# Editing an antibody Fv against UPF0235 protein H7X92_02315

The binder covers a mostly helical surface of H7X92_02315, a UPF0235 protein from Hyphomicrobiales. Acidic and basic side chains mingle there with alanines and a methionine, beside a strand and loop near the N-terminus.

Target: MFTLRKTPYQRAENGVVLFVRLTPKSSRDQVESVGGADDQFWVNARVRAVPENGKANEALCALVAEWIGSPPSTISLQAGGKSRAKQVLIAGDANKFAARLDERIAMLNDKNY

Starting Fv: VH: DVQLQESGPSLVKPSQTLSLTCSVTGDSIIFALWSWIRKFPGNRLEYMGFVTLFGYELYNPSLKSRISITRDTSKNQYYLDLNSVTTEDTATYYCANGPPRYWGQGTLVTVSA VL: DIVLTQSPATLSVTPGNSVSLSCRASQSVRKDLHWYQQKSHESPRLLIKYASQRVSGIPSRFSGSGSGTDFTLSINSVETEDFGMYFCQQVYGDAKTFGGGTKLEIK

All structures are models, and computation, not measurement, decides whether an edit strengthens, weakens or maintains binding. Numbering is sequential along each chain. Binder residues are marked heavy or light, and "the reference" is the best design so far.

## 1. Heavy Leu33→Phe and Phe50→Trp

Heavy Leu33 in CDR-H1 rests against target Glu103 and Ala106, and heavy Phe50 in CDR-H2 against target Ala99 and Glu103. A first computed look says the pair hurts binding badly. No reliable pose emerges. Two larger side chains may crowd the helix, though neither is tested alone.

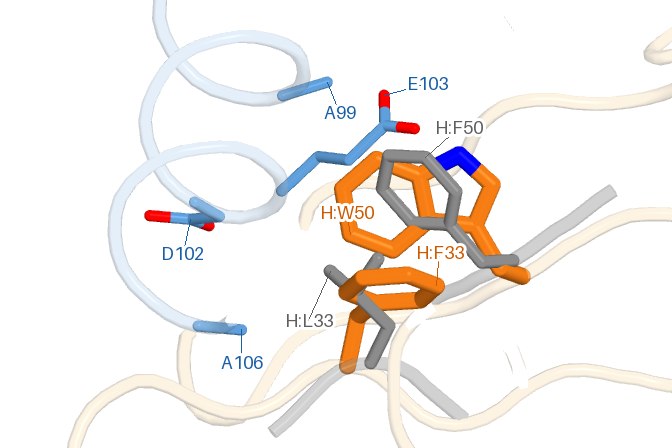
Heavy Leu33→Phe and Phe50→Trp by target Ala99, Asp102, Glu103 and Ala106, with old side chains gray, new ones orange and target residues blue. Dashes in these pictures mark polar contacts in a single prediction; the description keeps to bonds found in a majority of the models.

## 2. Heavy Phe31→Val

Heavy Phe31 in CDR-H1 lies against target Pro8, Val34 and Ile105. The predicted effect on the target is a probable wash. Valine finds no lasting partner, suggesting that this hydrophobic patch is dispensable or that a new salt bridge, light Asp94 to target Lys96, compensates. The reference stays.

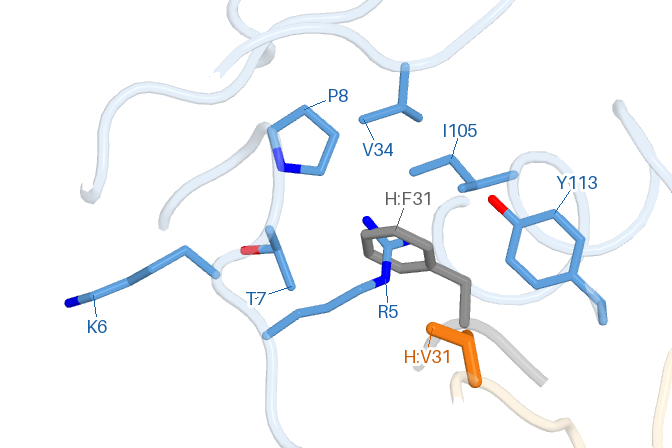
Heavy Phe31→Val near target Pro8, Val34 and Ile105.

## 3. Light Tyr92→Lys

Light Tyr92 in CDR-L3 hydrogen-bonds to target Arg100 through its backbone. Once edited, the binder is expected to grip more tightly than the reference. The lysine forms a salt bridge with target Glu66, as does light Arg30, and its backbone now bonds to target Arg104. Engaging Glu66 plausibly supplies the gain. The edit is kept.

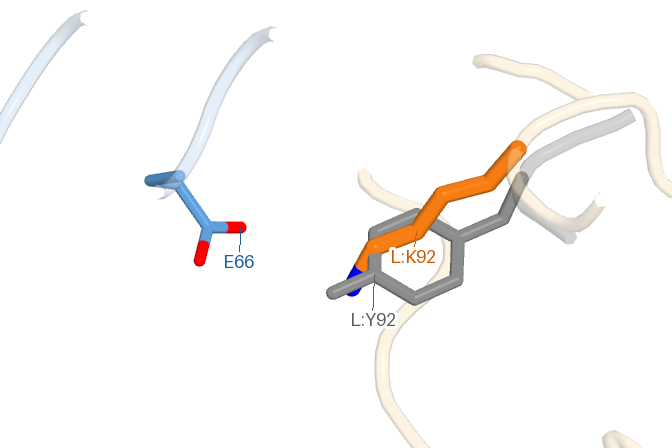
Light Tyr92→Lys beside target Glu66, with the old binder overlaid on the new pose.

## 4. Heavy Tyr56→Asn and Glu57→Val

In CDR-H2, heavy Tyr56 packs against target Arg11, Ala98 and Ala99, while heavy Glu57 grazes Ala99. Bearing both edits, the binder is predicted to bind more strongly.

The pose shifts. Heavy Asn56 retains the alanine contacts and hydrogen-bonds to target Tyr9, Arg11 and Asp102, while heavy Val57 only brushes target Asn95 and Ala99. An amide, both donor and acceptor, seems suited to this mixed polar site, although the edits share the credit. Both carry forward.

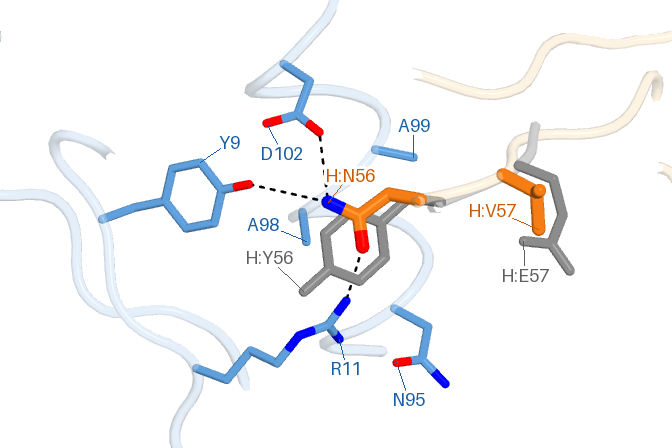
Heavy Tyr56→Asn and Glu57→Val among target Tyr9, Arg11, Asn95, Ala98, Ala99 and Asp102.

## 5. Heavy Ala32→Gly

Heavy Ala32 in CDR-H1 has no stable contact with the target. The mutant's computed classification is affinity-reducing. Glycine makes none either, but light Asp32 loses target Met107 and Lys111. Local contacts do not explain this; a more flexible loop is one possibility. Alanine stays.

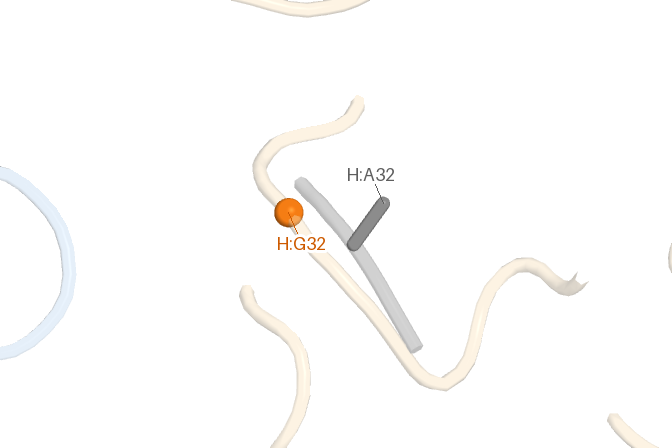
Heavy Ala32→Gly, with no target residue near enough to draw.

## 6. Heavy Phe50→Leu, Val57→Ala and Pro99→Ser

Heavy Phe50 covers target Ala99 and Glu103, heavy Val57 skims Asn95 and Ala99, and heavy Pro99 in CDR-H3 skims Asp110. At a glance, the model suggests the trio hurts binding severely.

Heavy Ser99 gains a hydrogen bond to target Asp110 and heavy Ala57 still grazes Ala99, but heavy Leu50 leaves Ala99 and scarcely reaches Glu103. Losing the ring's broad packing may matter, as may losing proline's rigidity. All three are dropped.

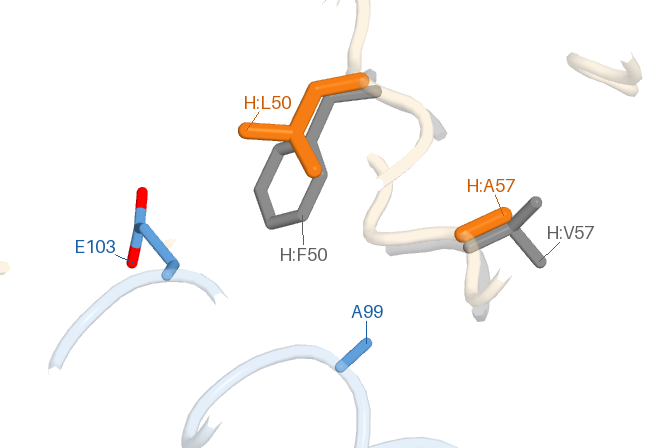
Heavy Phe50→Leu and Val57→Ala by target Ala99 and Glu103.

## 7. Heavy Phe50→Leu, light Asp94→Glu and light Lys96→Thr

Heavy Phe50 sits on target Ala99 and Glu103. In CDR-L3, light Asp94 pairs with target Arg100, and light Lys96 pairs with target Glu103 while lying near the like-charged Arg104. The forecast on the target is a probable large impairment.

Heavy Leu50 holds only Glu103, light Glu94 reaches Arg100 only by a backbone hydrogen bond, and light Thr96 has no steady partner. Two lost salt bridges and thinner packing likely outweigh any relief from repulsion. The reference stands.

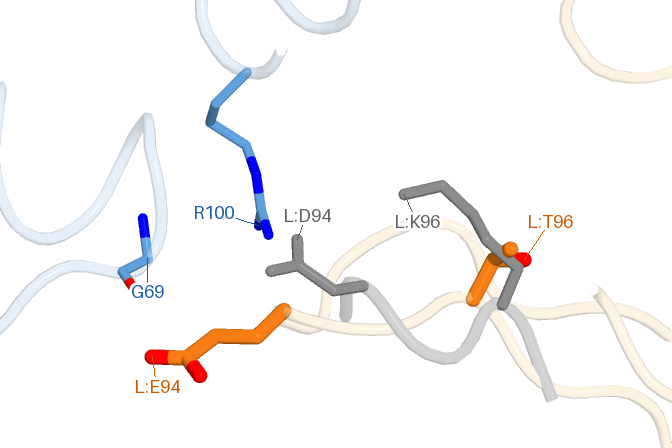
Light Asp94→Glu and Lys96→Thr with target Gly69 and Arg100, the old binder overlaid on the new pose.

## 8. Heavy Thr52→Ser, light Arg30→Lys and light Lys31→Asp

Heavy Thr52 in CDR-H2 touches and hydrogen-bonds to target Asp102. In CDR-L1, light Arg30 binds target Glu66 at both side chain and backbone but sits near target Arg104, and light Lys31 has no regular partner. With these edits made, the modelled grip is tighter than the reference's.

Heavy Ser52 preserves the Asp102 bond. Light Lys30 keeps the Glu66 salt bridge without the close approach to Arg104, and light Asp31 adds one to target Lys111. Better charge matching is the likely reason, though no edit is isolated. All three enter the reference.

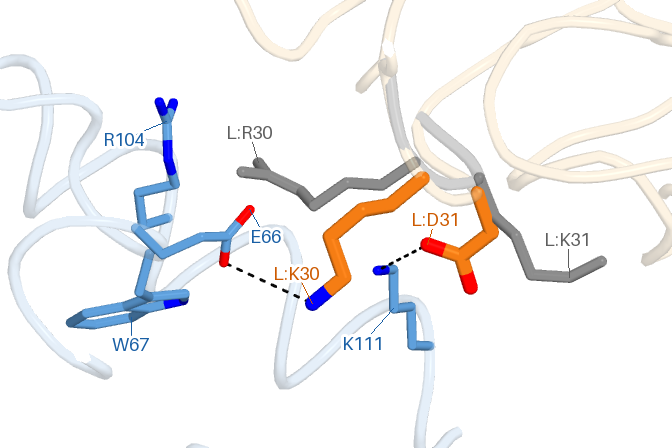
Light Arg30→Lys and Lys31→Asp near target Glu66, Trp67, Arg104 and Lys111.

## 9. Light Val91→Arg and Lys92→Ala

Light Val91 in CDR-L3 lightly touches target Glu103, Arg104 and Met107. Light Lys92 holds target Glu66 and, through its backbone, Arg104. Carrying this pair, the binder binds less strongly in the prediction.

Light Arg91 bridges to Glu103, but light Ala92 gives up Glu66, and light Asp32 loses target Met107 and Lys111. The new bridge apparently cannot repay those losses, and the pair is set aside.

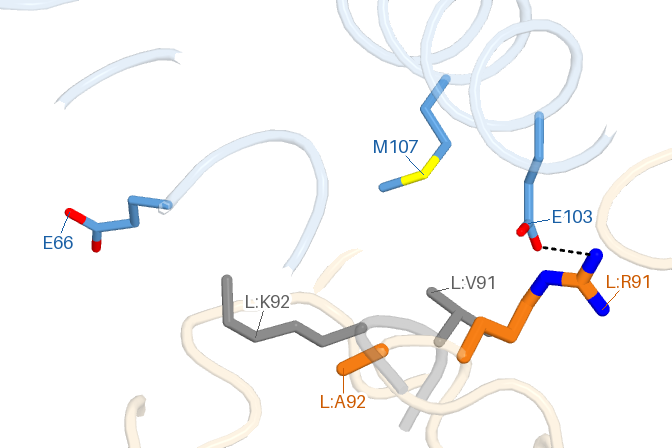
Light Val91→Arg and Lys92→Ala by target Glu66, Glu103 and Met107.

## 10. Light Lys92→Tyr and Ala95→Ser

Light Lys92 engages target Glu66 and Arg104, while light Ala95, in the same loop, makes no consistent contact. This mutant is classed as affinity-neutral by prediction.

Light Ser95 also stays unengaged. Light Tyr92 bonds to the Glu66 backbone, keeps the Arg104 bond and packs against target Gly69, perhaps offsetting the Glu66 salt bridges lost at light 92 and 30. Lysine's advantage in step 3 thus seems to depend on context. The reference is unchanged.

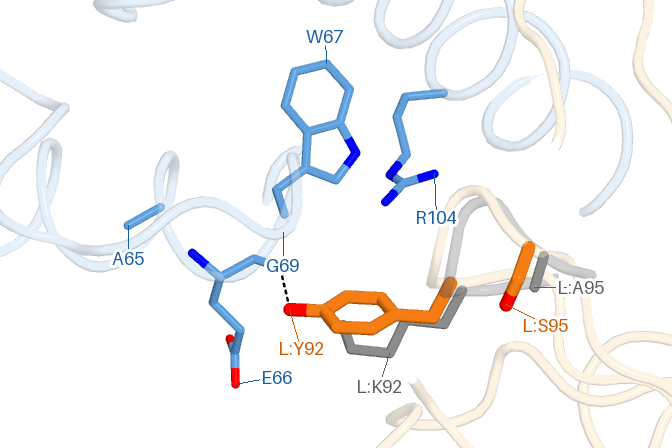
Light Lys92→Tyr and Ala95→Ser near target Glu66, Gly69 and Arg104.

## 11. Heavy Phe54→Tyr, light Arg54→Leu and light Asp94→Ser

Heavy Phe54 in CDR-H2 leans on target Thr7, light Arg54 in CDR-L2 has no fixed partner, and light Asp94 bridges to target Arg100. A quick reading of the prediction: the set seems to hurt binding greatly.

Heavy Tyr54 spreads across target Thr7, Pro8, Tyr9, Asp102 and Ile105, while light Leu54 and Ser94 make no steady contact. The extra packing evidently falls short, and the missing Arg100 bridge is one suspect. None is kept.

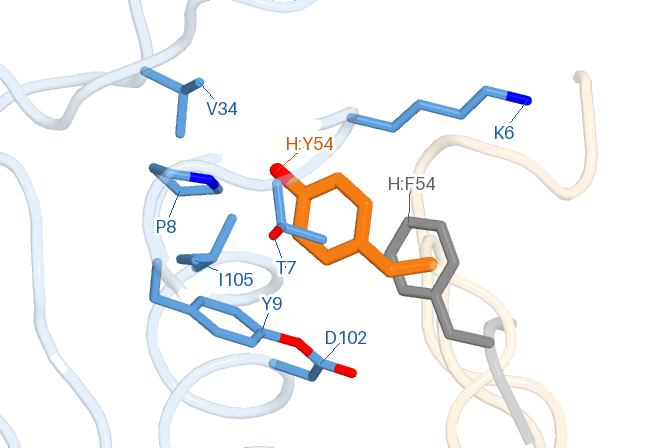
Heavy Phe54→Tyr among target Thr7, Pro8, Tyr9, Asp102 and Ile105.

## 12. Heavy Phe54→Leu

Heavy Phe54 again starts against target Thr7. On the target, this edit computes as a probable wash. Leucine contacts target Arg5 instead, and heavy Leu53 picks up target Asp102, so the ring appears replaceable. With no gain, phenylalanine stays.

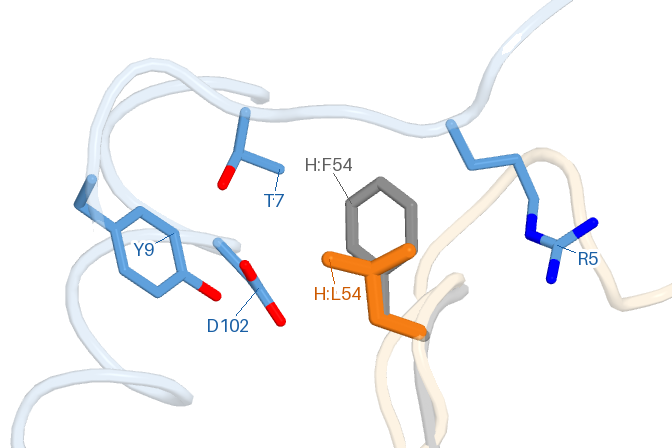
Heavy Phe54→Leu near target Arg5, Thr7, Tyr9 and Asp102.

## 13. Heavy Ser52→Val and light Asp94→Thr

Heavy Ser52 hydrogen-bonds to target Asp102, and light Asp94 pairs with target Arg100. Once both are replaced, the expected grip is looser than the reference's. Heavy Val52 and light Thr94 still touch those partners, but offer no hydrogen bond or salt bridge. Packing alone seems a poor match for these charged groups. Neither edit is retained.

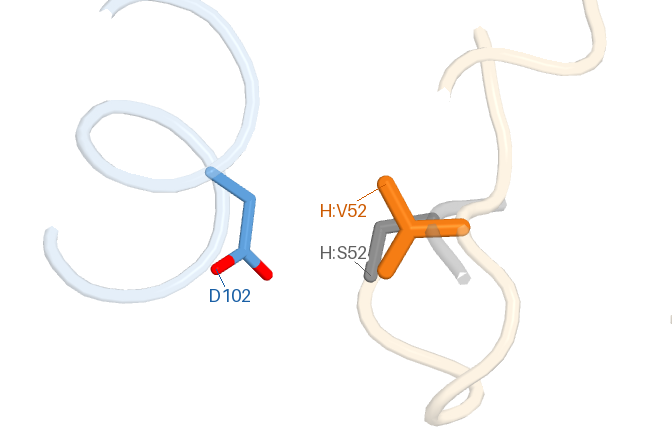
Heavy Ser52→Val beside target Asp102.

## 14. Heavy Ser52→Asn

Heavy Ser52 sits directly against target Asp102, bonded to it. With asparagine there, the binder is predicted to bind far less strongly. The model settles on no dependable pose. Since serine and threonine both fit, the site may need a compact hydroxyl and lack room for an amide. Serine remains.

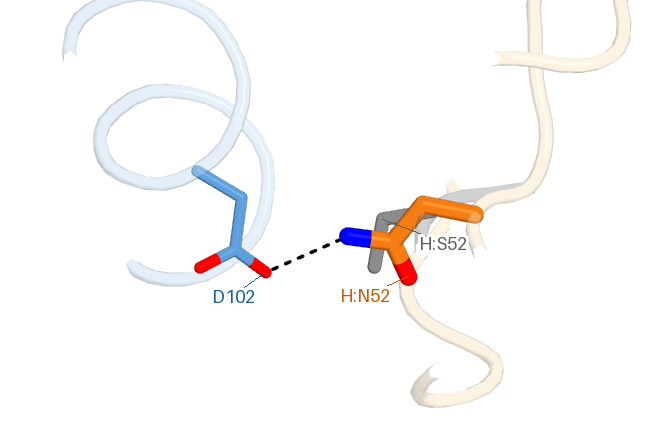
Heavy Ser52→Asn beside target Asp102.

## 15. Heavy Asn56→Lys

Heavy Asn56 bonds to target Tyr9, Arg11 and Asp102 and packs against Ala98 and Ala99. The mutant's predicted class is strongly affinity-reducing. Lysine keeps only the alanine contacts. Losing the hydrogen bonds, and bringing positive charge toward Arg11, probably accounts for the drop. The edit is discarded.

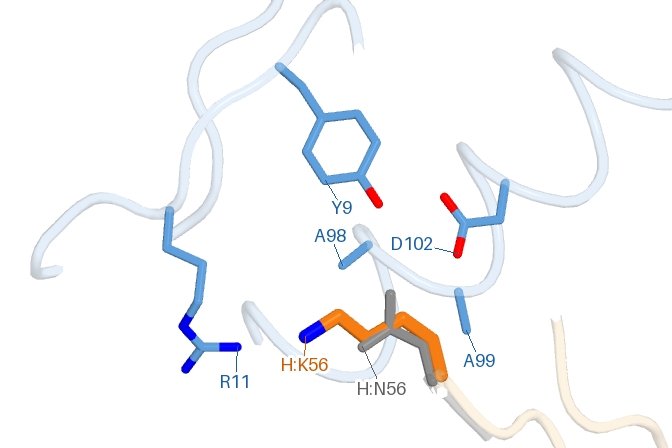
Heavy Asn56→Lys among target Tyr9, Arg11, Ala98, Ala99 and Asp102.

## 16. Heavy Asn56→Arg and light Val91→Tyr

Heavy Asn56 holds the same polar network, and light Val91 brushes target Glu103, Arg104 and Met107. On a quick computed pass, the pair seems to hurt binding.

Heavy Arg56 keeps Tyr9 and the alanines and bridges to Asp102, but loses Arg11. Light Tyr91 packs against Glu103 and Met107. Partial retention of the network may explain a milder loss than with lysine, though the tyrosine's share is unknown. The reference holds.

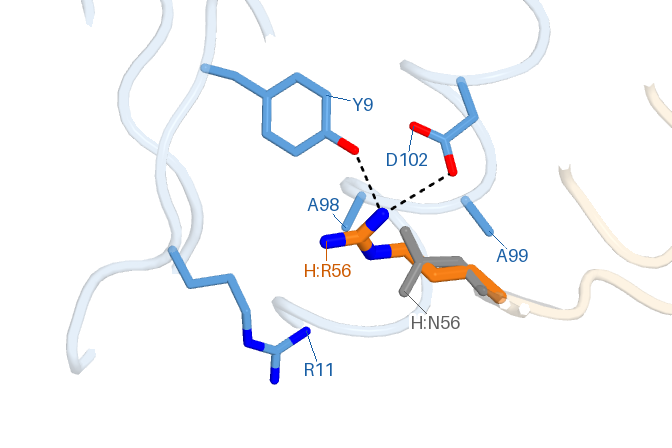
Heavy Asn56→Arg among target Tyr9, Arg11, Ala98, Ala99 and Asp102.

## What the target wants

The best design is the reference from step 8, carrying heavy Thr52→Ser, Tyr56→Asn and Glu57→Val with light Arg30→Lys, Lys31→Asp and Tyr92→Lys. Its interface is confidently modelled, and its predicted binding is far better than the starting design's.

Final Fv: VH: DVQLQESGPSLVKPSQTLSLTCSVTGDSIIFALWSWIRKFPGNRLEYMGFVSLFGNVLYNPSLKSRISITRDTSKNQYYLDLNSVTTEDTATYYCANGPPRYWGQGTLVTVSA VL: DIVLTQSPATLSVTPGNSVSLSCRASQSVKDDLHWYQQKSHESPRLLIKYASQRVSGIPSRFSGSGSGTDFTLSINSVETEDFGMYFCQQVKGDAKTFGGGTKLEIK

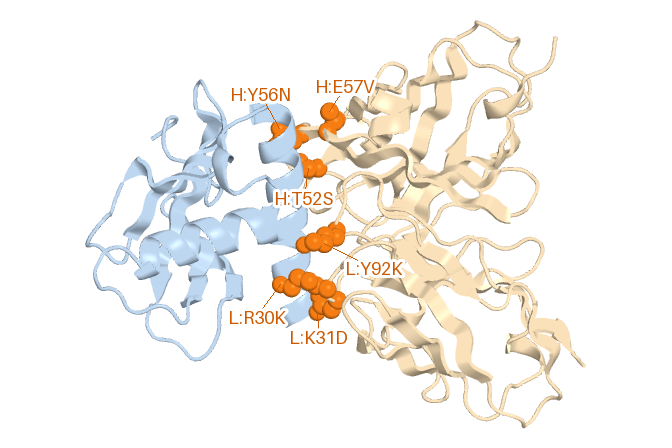
The final complex, with the target pale blue, the binder pale orange and side chains that differ from the start as orange spheres.

On the heavy chain, the predictions favor a small hydroxyl at 52 for target Asp102 and asparagine at 56 for target Tyr9, Arg11 and Asp102. They also favor keeping heavy Phe50 and Leu33 against the helix around target Glu103, and alanine at heavy 32. Heavy 31 tolerates valine and heavy 54 leucine.

On the light chain, they favor complementary charges: light Lys30 and Lys92 for target Glu66, light Asp31 and Asp32 for target Lys111, light Asp94 for target Arg100, light Lys96 for target Glu103, and framework light Lys49 for target Asp110. Light Tyr50 adds packing on target Met107. Most of these pairings are not tested singly, and tyrosine can serve at light 92.

The predictions argue against asparagine at heavy 52, positive charge at heavy 56, glycine at heavy 32, and enlarging heavy 33 and 50 together. Every design that replaces heavy Phe50, light Val91 or light Asp94 also fares worse, though always alongside other edits.